Fitting an antibody to cobalamin adenosyltransferase

Water-shy side chains and charged ones ask different things of a binder. The first favor being covered, while the second are costly to bury without a polar partner. This site on a bacterial cobalamin adenosyltransferase presented both, with phenylalanines, leucines and isoleucines lying among lysines and acidic residues.

The target sequence: MVTLADARRVIAAAEQKAGEIGQPMNIAVADAGGNLVAHVRMDGAWMGSVDISIKKAWTSRAFDIATKDLAPLSQPGKDFFGIHASNDGRVMIFAGGIPLKRDGQVVGAIGVSGGSGKQDHEVAEAGAKAF

The starting antibody Fv: VH: DVQLQESGPSLVKPSQTLSLTCSVTGDTSSVKFMSWIRKFPGNRLEYMGFVFPFGMTSYNPSLKSRISITRDTSKNQYYLDLNSVTTEDTATYYCANLQGSYWGQGTLVTVSA VL: DIVLTQSPATLSVTPGNSVSLSCRASQSIDDYLHWYQQKSHESPRLLIKYASKRESGIPSRFSGSGSGTDFTLSINSVETEDFGMYFCQQRYSSPSTFGGGTKLEIK

In silico complex, binder last:
């Protein structure tokens, strides 16, 4: 189970990475049900990335996959184009979402938004490693 | 943890359908996207395709007319059917999750008369 | 299809020395490049994901670098257990493709 303490630890590590690369981020942690546990918006981060970070966490838990891996499958002309319209538009098809695992089980996810896909994924990885 | 194991015939005659099963035991949540990959004699790897958790598929276009990848969620099993095989389909067949972090042991299938 | 060209085809090395293996993509694949090791009679083992990220449980002597079209797998101080085949894979564009492999063998 992802506790608030877990979420705070994950977010702290992700914030540290975001600071190191100089990119303000929104960082969200969701539990096994895809429900938000905690979210931070770093000073200077996009307001539009609040919702996106939360949805990246949700997407990553809903499909048990990093959103970076989902991205190339869901582009125009690819077999899963249109998945982003499902679930009332909640599916995010670009990098920044990563499942959180404990004892070999996916128990939650982190979602990061505010920079390039590479930056978002890198910050999400730093958070996930602290889990 | 997770274990993947391929099963099926080791010998198939030309023009028949090659049918393999990938069985998943342990933590099945880590392997919701299942791929099939084959390794030809001479060490060439070919990605055949994969199936999504809800049954959507993506196939290598070179195989699209002959390949079917399906699953049975109640049994934690994934299936590969390759129709109209020839000797060129002789290979070791693997199942693996999409991310490539878990692989089955592989099963050699020989296609010969 | 995206073609991955690995070089050299064979690399002979004395244990303790360091090596670099190359994988070149026919078009940019950003960092969607993954490296595998396969020893005789074993299944492939994921070493590096997304060009530079070591998979859990992989020794720190393995590292990856590159983006776009040119990628490198480095093995610092090769150990006897490292001998075998190494493959790169792209998962940027369907169909996913593999390189032809580099055989790492004892000198």
């Amino acid at each position: 189970m992802v506790t608030l303490a877990d979420a705070r630890r994950v977010i702290a590590a992700a914030e540290q990475k975001a600071g190191e690369i100089g990119q303000p981020m929104n960082i969200a942690v969701a539990d096994a049900g895809g429900n938000l546990v905690a979210h931070v918006r770093m000073d200077g981060a996009w307001m539009g990335s609040v919702d996106i970070s939360i949805k990246k966490a949700w997407t990553s838990r809903a499909f048990d996959i990093a959103t970076k891996d989902l991205a190339p499958l869901s582009q125009p002309g690819k077999d899963f184009f249109g998945i982003h319209a499902s679930n009332d538009g909640r599916v995010m098809i670009f990098a920044g979402g990563i499942p959180l695992k404990r004892d070999g089980q996916v128990v939650g996810a982190i979602g990061v938004s505010g920079g390039s896909g590479k930056q978002d994924h890198e910050v999400a990885e730093a958070g996930a490693k602290a889990f | 943890d997770v274990q993947l194991q391929e099963s099926g015939p080791s010998l198939v005659k030309p023009s028949q359908t090659l049918s393999l099963t990938c069985s998943v035991t342990g933590d099945t949540s880590s392997v919701k996207f299942m791929s099939w990959i084959r390794k030809f004699p001479g060490n060439r790897l070919e990605y055949m395709g994969f199936v999504f958790p809800f049954g959507m598929t993506s196939y290598n276009p070179s195989l699209k007319s002959r390949i079917s990848i399906t699953r049975d969620t109640s049994k934690n099993q994934y299936y590969l059917d390759l129709n109209s095989v020839t000797t060129e389909d002789t290979a070791t067949y693997y199942c693996a999750n999409l991310q490539g972090s878990y692989w089955g042991q592989g099963t050699l299938v020989t296609v010969s008369a | 299809d995206i073609v991955l060209t690995q070089s050299p085809a064979t690399l002979s090395v004395t244990p303790g020395n360091s090596v670099s293996l190359s994988c070149r993509a026919s078009q940019s694949i950003d960092d969607y490049l993954h490296w595998y090791q396969q020893k005789s009679h074993e299944s492939p083992r994921l070493l590096i994901k997304y060009a530079s990220k070591r998979e859990s449980g992989i020794p720190s002597r393995f590292s990856g670098s590159g983006s776009g079209t040119d990628f490198t797998l480095s093995i610092n101080s090769v150990e006897t257990e490292d001998f075998g085949m190494y493959f790169c894979q792209q998962r940027y564009s369907s169909p996913s493709t593999f390189g032809g492999g580099t055989k790492l063998e004892i000198k």

Nothing was tested at the bench, so all structures and effects on binding here are a model's predictions. H: and L: mark the antibody's heavy and light chains, each numbered sequentially, and residues without a prefix belong to the target. A script chose the mutations, and each variant was built on and compared with the best design so far, the incumbent.

At the outset, H:F50 and H:F52 lay against L73 and F80, while L:D31, L:Y32 and L:Y50 gathered around K68.

We begin in CDR-H3 with H:L98F. Predicted affinity for the target improved. The leucine had only grazed I65 and L73, whereas the phenylalanine rested against both and against D69. The larger ring seemed to fill space that leucine could not, and although H:F33 lost its contact with F63, this variant became the incumbent.

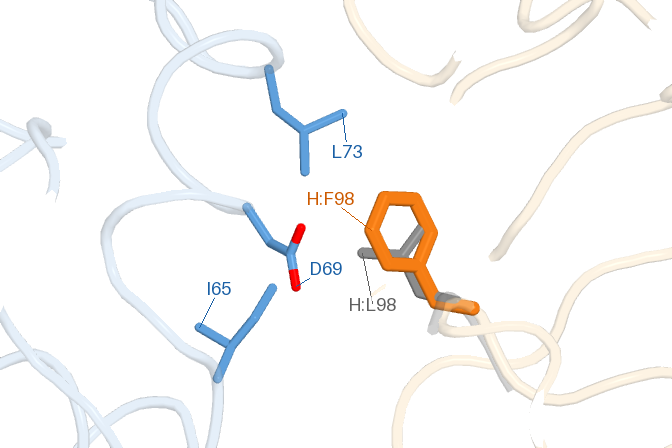
H:L98F beside I65, D69 and L73, with the old side chain in gray, the new one in orange and target residues in blue. Here and below, any dashes link polar atoms that lie close in one sampled model; only those that persist from model to model count as bonds in the text.

Next door came H:Q99R, and modelled engagement of the target waned. The glutamine had brushed I65 and D69. Arginine might have paired with that aspartate, but it found no lasting contact, so a nearby opposite charge was evidently not enough. H:Q99 stayed.

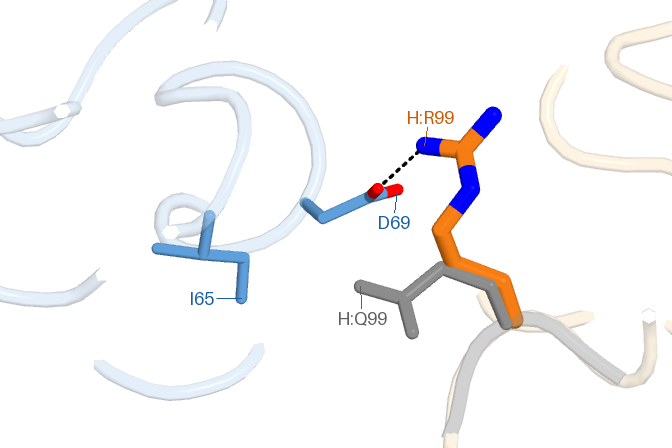
H:Q99R with target residues I65 and D69.

Per the model, H:P53F + L:S52D + L:S94E probably enhanced recognition of the target. In CDR-H2, the new phenylalanine just reached A62 and F63, where proline had made no contact, though H:F52 let go of L70. Neither serine nor aspartate engaged the target from L:52. In CDR-L3, L:E94 exchanged the serine's faint touch on K78 for contact with L73, at the price of sitting near the like charge of D79. No single mutation could be credited, and all three were carried forward.

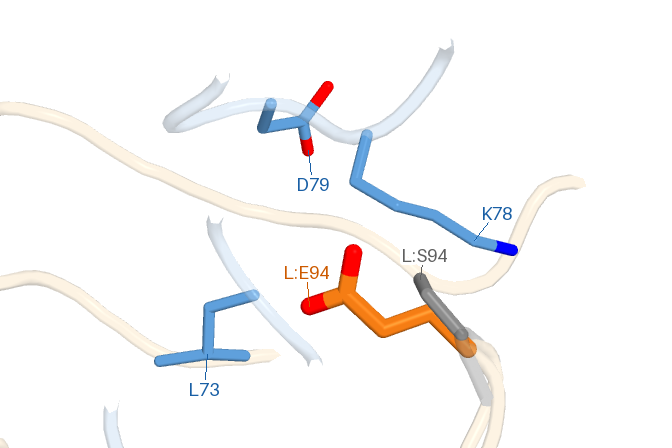
L:S94E with target residues L73, K78 and D79.

The H:V31S + L:K53T variant's predicted engagement likely intensified. The contacts did not explain why. H:31 stayed clear of the target, and the threonine in CDR-L2 gave up the lysine's salt bridge to E125 for a glancing touch. Elsewhere H:S29 met V106, but contacts with L73, K78 and D79 were lost. The pair joined the incumbent, suggesting that this particular salt bridge was dispensable.

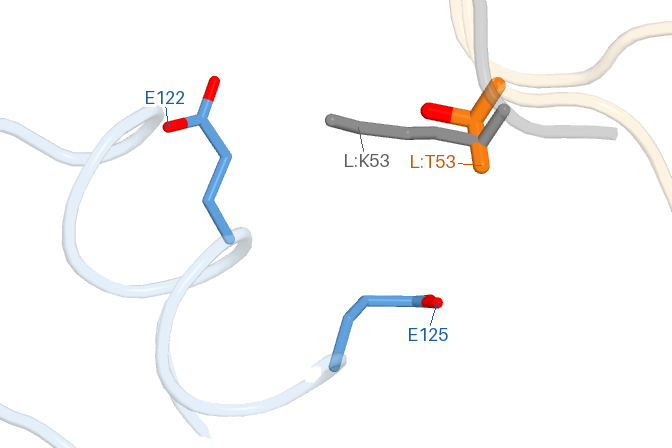
L:K53T with target residues E122 and E125.

With H:F98L + H:Q99F + L:D52S + L:E94S, computed affinity worsened. The new ring at H:99 settled against I65 and D69, but leucine at H:98 lost D69 and scarcely reached L73. Serine at L:52 removed a salt bridge to K118 that the aspartate had formed in the incumbent, and serine at L:94 again brushed K78. A ring one position along apparently could not make up for the three reversions, and the variant was dropped.

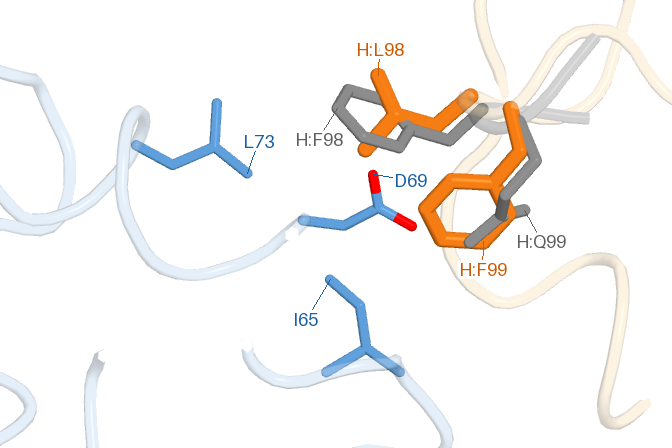
H:Q99F + H:F98L with target residues I65, D69 and L73.

Turning to CDR-H1, under H:K32G + H:F33P modelled engagement persisted essentially unchanged. Glycine gave up the lysine's salt bridge to D64, but also ended its unfavorable approach to R61. Proline only skimmed I65, where phenylalanine had rested, while H:F52 and H:F98 moved onto that residue. Losses and gains may have cancelled, and the incumbent stood.

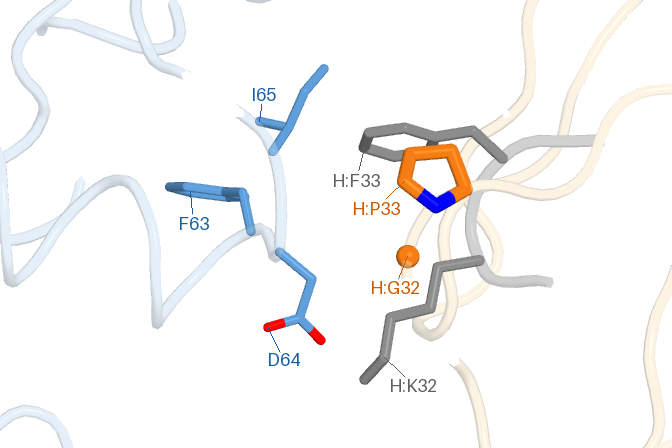
H:F33P + H:K32G with target residues F63, D64 and I65.

By the model's account, H:K32G + H:M56K + L:S93D probably left recognition intact. H:K56 lay along F80 as methionine had, which lysine's long hydrocarbon stem allows, and added a hydrogen bond to the backbone of D79. L:D93 turned a faint contact with K78 into a salt bridge. Against that, the bridge to D64 vanished, as did the hydrogen bond from H:S30 to K101. With no net gain, none of the three was kept.

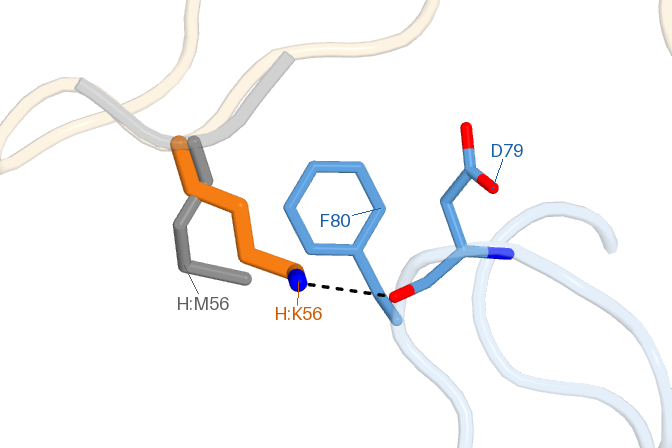
H:M56K with target residues D79 and F80.

The predicted engagement of H:F98Y + L:D31I faded sharply. Tyrosine only grazed D69 and L73, perhaps because its hydroxyl was hard to accommodate where the plain ring had fitted. Isoleucine in CDR-L1 still touched K68 but could not replace the aspartate's salt bridge, plausibly leaving that charge short of a partner. Either change could have done the damage, and both were discarded.

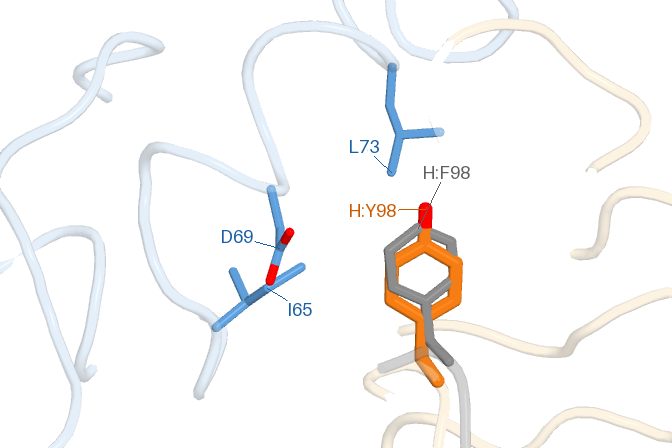
H:F98Y with target residues I65, D69 and L73.

For H:F33P + H:F54E + H:M56K + L:S93D, expected affinity improved. L:D93 again bridged to K78, and H:K56 preserved the contact with F80. Proline made only light contacts with F63, D64 and I65, but H:F52 took up I65, H:S29 hydrogen-bonded to D64, and H:K32 no longer crowded R61. H:54 had no stable contact as either phenylalanine or glutamate. Three of these mutations had appeared in neutral variants, always alongside H:K32G, so the gain could have come from the glutamate, the retained lysine or the combination. All four entered the incumbent.

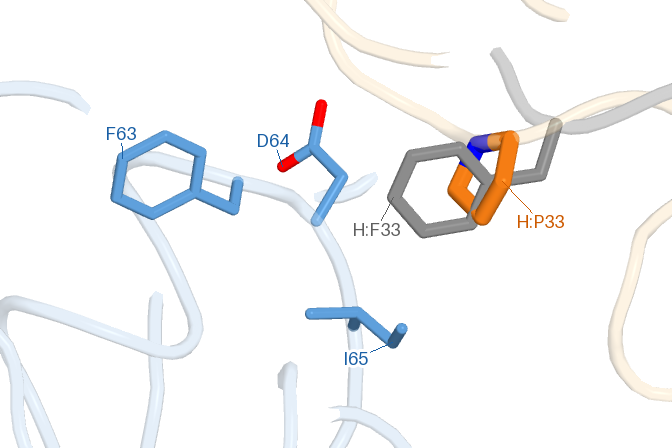
H:F33P with target residues F63, D64 and I65.

In CDR-L2, L:Y50N left modelled engagement about where it was. The tyrosine had touched K68 and H121 and hydrogen-bonded to D69. Asparagine kept only K68, and L:T53 slipped off E125. Those contacts seemed to matter less than their appearance suggested, but with nothing gained, tyrosine remained.

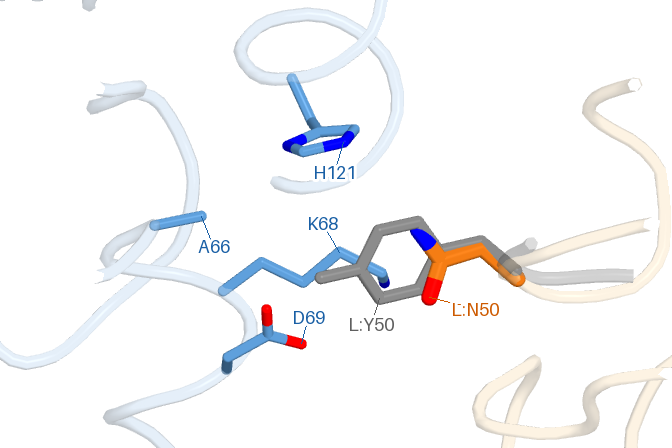
L:Y50N with target residues A66, K68, D69 and H121.

Per the model, H:K32G + H:T57I probably made little difference to recognition. By now H:K32 merely skimmed F63 and D64, and glycine did the same. Isoleucine, like threonine before it, stayed on the fringe near D79. Around them, a hydrogen bond to Q105 appeared while those to D64 and D79 disappeared. The incumbent was unchanged.

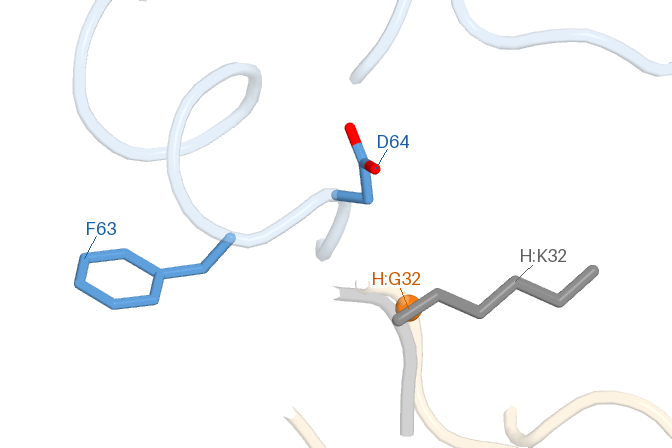
H:K32G with target residues F63 and D64.

The H:F53L + L:D52S + L:E94S variant's computed engagement likely faded. In the incumbent, H:F53 had come to span F63, F80 and I83, and the smaller leucine reached only F63. The serines gave up the salt bridge to K118 and the contact with L73. Thinner coverage of the hydrophobic patch was a plausible cause, though both light-chain reversions had also featured in an earlier setback. The variant was set aside.

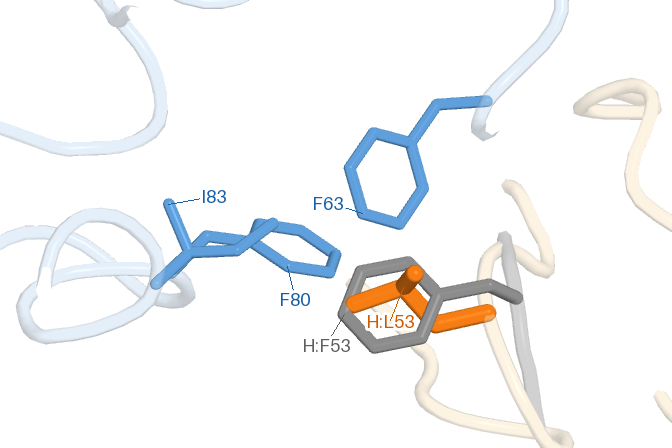
H:F53L with target residues F63, F80 and I83.

With H:K32G + H:G55D, predicted affinity improved. H:32 still only brushed F63 and D64, and H:55 made no lasting contact before or after. H:P33 gained a firmer seat on I65, but that had also happened in a neutral variant, so the contacts left the gain unexplained. The aspartate may have acted through loop shape or overall charge, though it was never tried alone. Both mutations were retained.

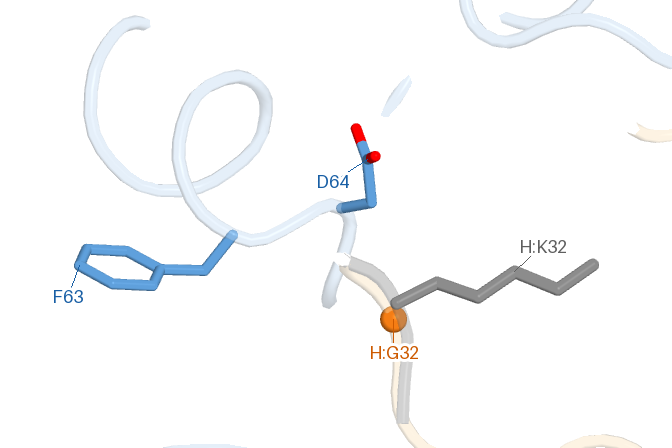
H:K32G with target residues F63 and D64.

Under H:F52L + H:F53M, modelled engagement waned. Leucine kept F63 and F80 but lost I65 and L70, while methionine kept F63 but lost F80 and I83. H:P33 also left I65, and the bridge from L:D52 to K118 broke. Both replacements were hydrophobic, which suggested that the patch called for the breadth of aromatic rings as well. The phenylalanines stayed.

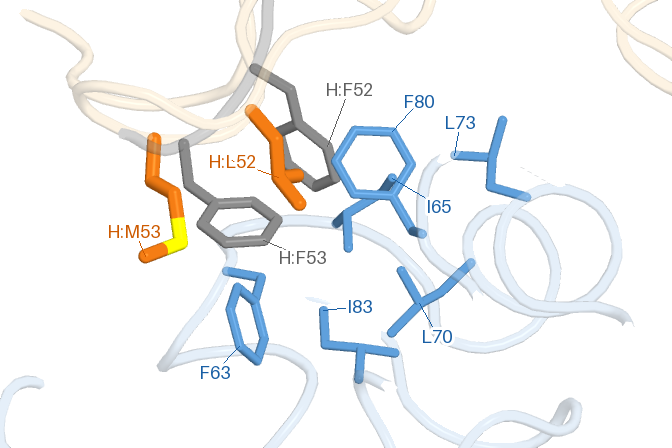
H:F52L + H:F53M with target residues F63, I65, L70, L73, F80 and I83.

The best design overall was therefore the incumbent formed by adding H:K32G + H:G55D. Its interface was modelled with confidence, and its predicted binding was far better than that of the starting antibody.

Its sequence: VH: DVQLQESGPSLVKPSQTLSLTCSVTGDTSSSGPMSWIRKFPGNRLEYMGFVFFEDKTSYNPSLKSRISITRDTSKNQYYLDLNSVTTEDTATYYCANFQGSYWGQGTLVTVSA VL: DIVLTQSPATLSVTPGNSVSLSCRASQSIDDYLHWYQQKSHESPRLLIKYADTRESGIPSRFSGSGSGTDFTLSINSVETEDFGMYFCQQRYDEPSTFGGGTKLEIK

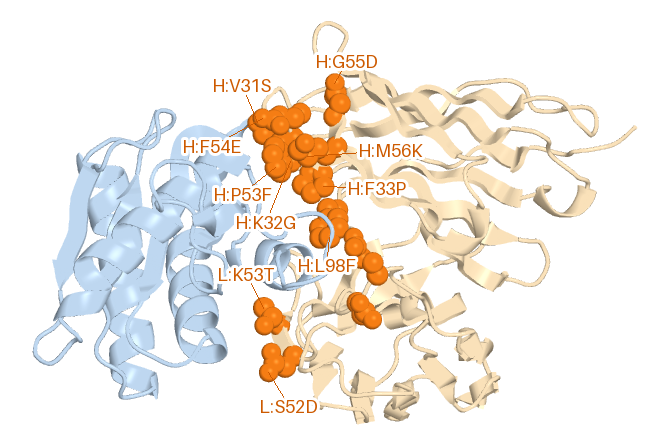
The whole final complex, with the target in pale blue, the binder in pale orange and side chains that differ from the start as orange spheres.

So what did this target want? Above all, the predictions favored phenylalanines over its hydrophobic surface: H:F52 and H:F53 across F63, I65, L70, F80 and I83, and H:F98 against D69 and L73, with the unvaried H:F50 alongside. Only the ring at H:98 was shown to help on its own. Around that core, the favored designs met the target's lysines with aspartates, pairing L:D31 with K68, L:D52 with K118 and L:D93 with K78, although none was tested singly. The lysines at H:32 and L:53 and the tyrosine at L:50 appeared replaceable.

The predictions argued against arginine at H:99, against variants that exchanged the core rings for leucine or methionine, and most strongly against combining tyrosine at H:98 with the loss of the acid facing K68.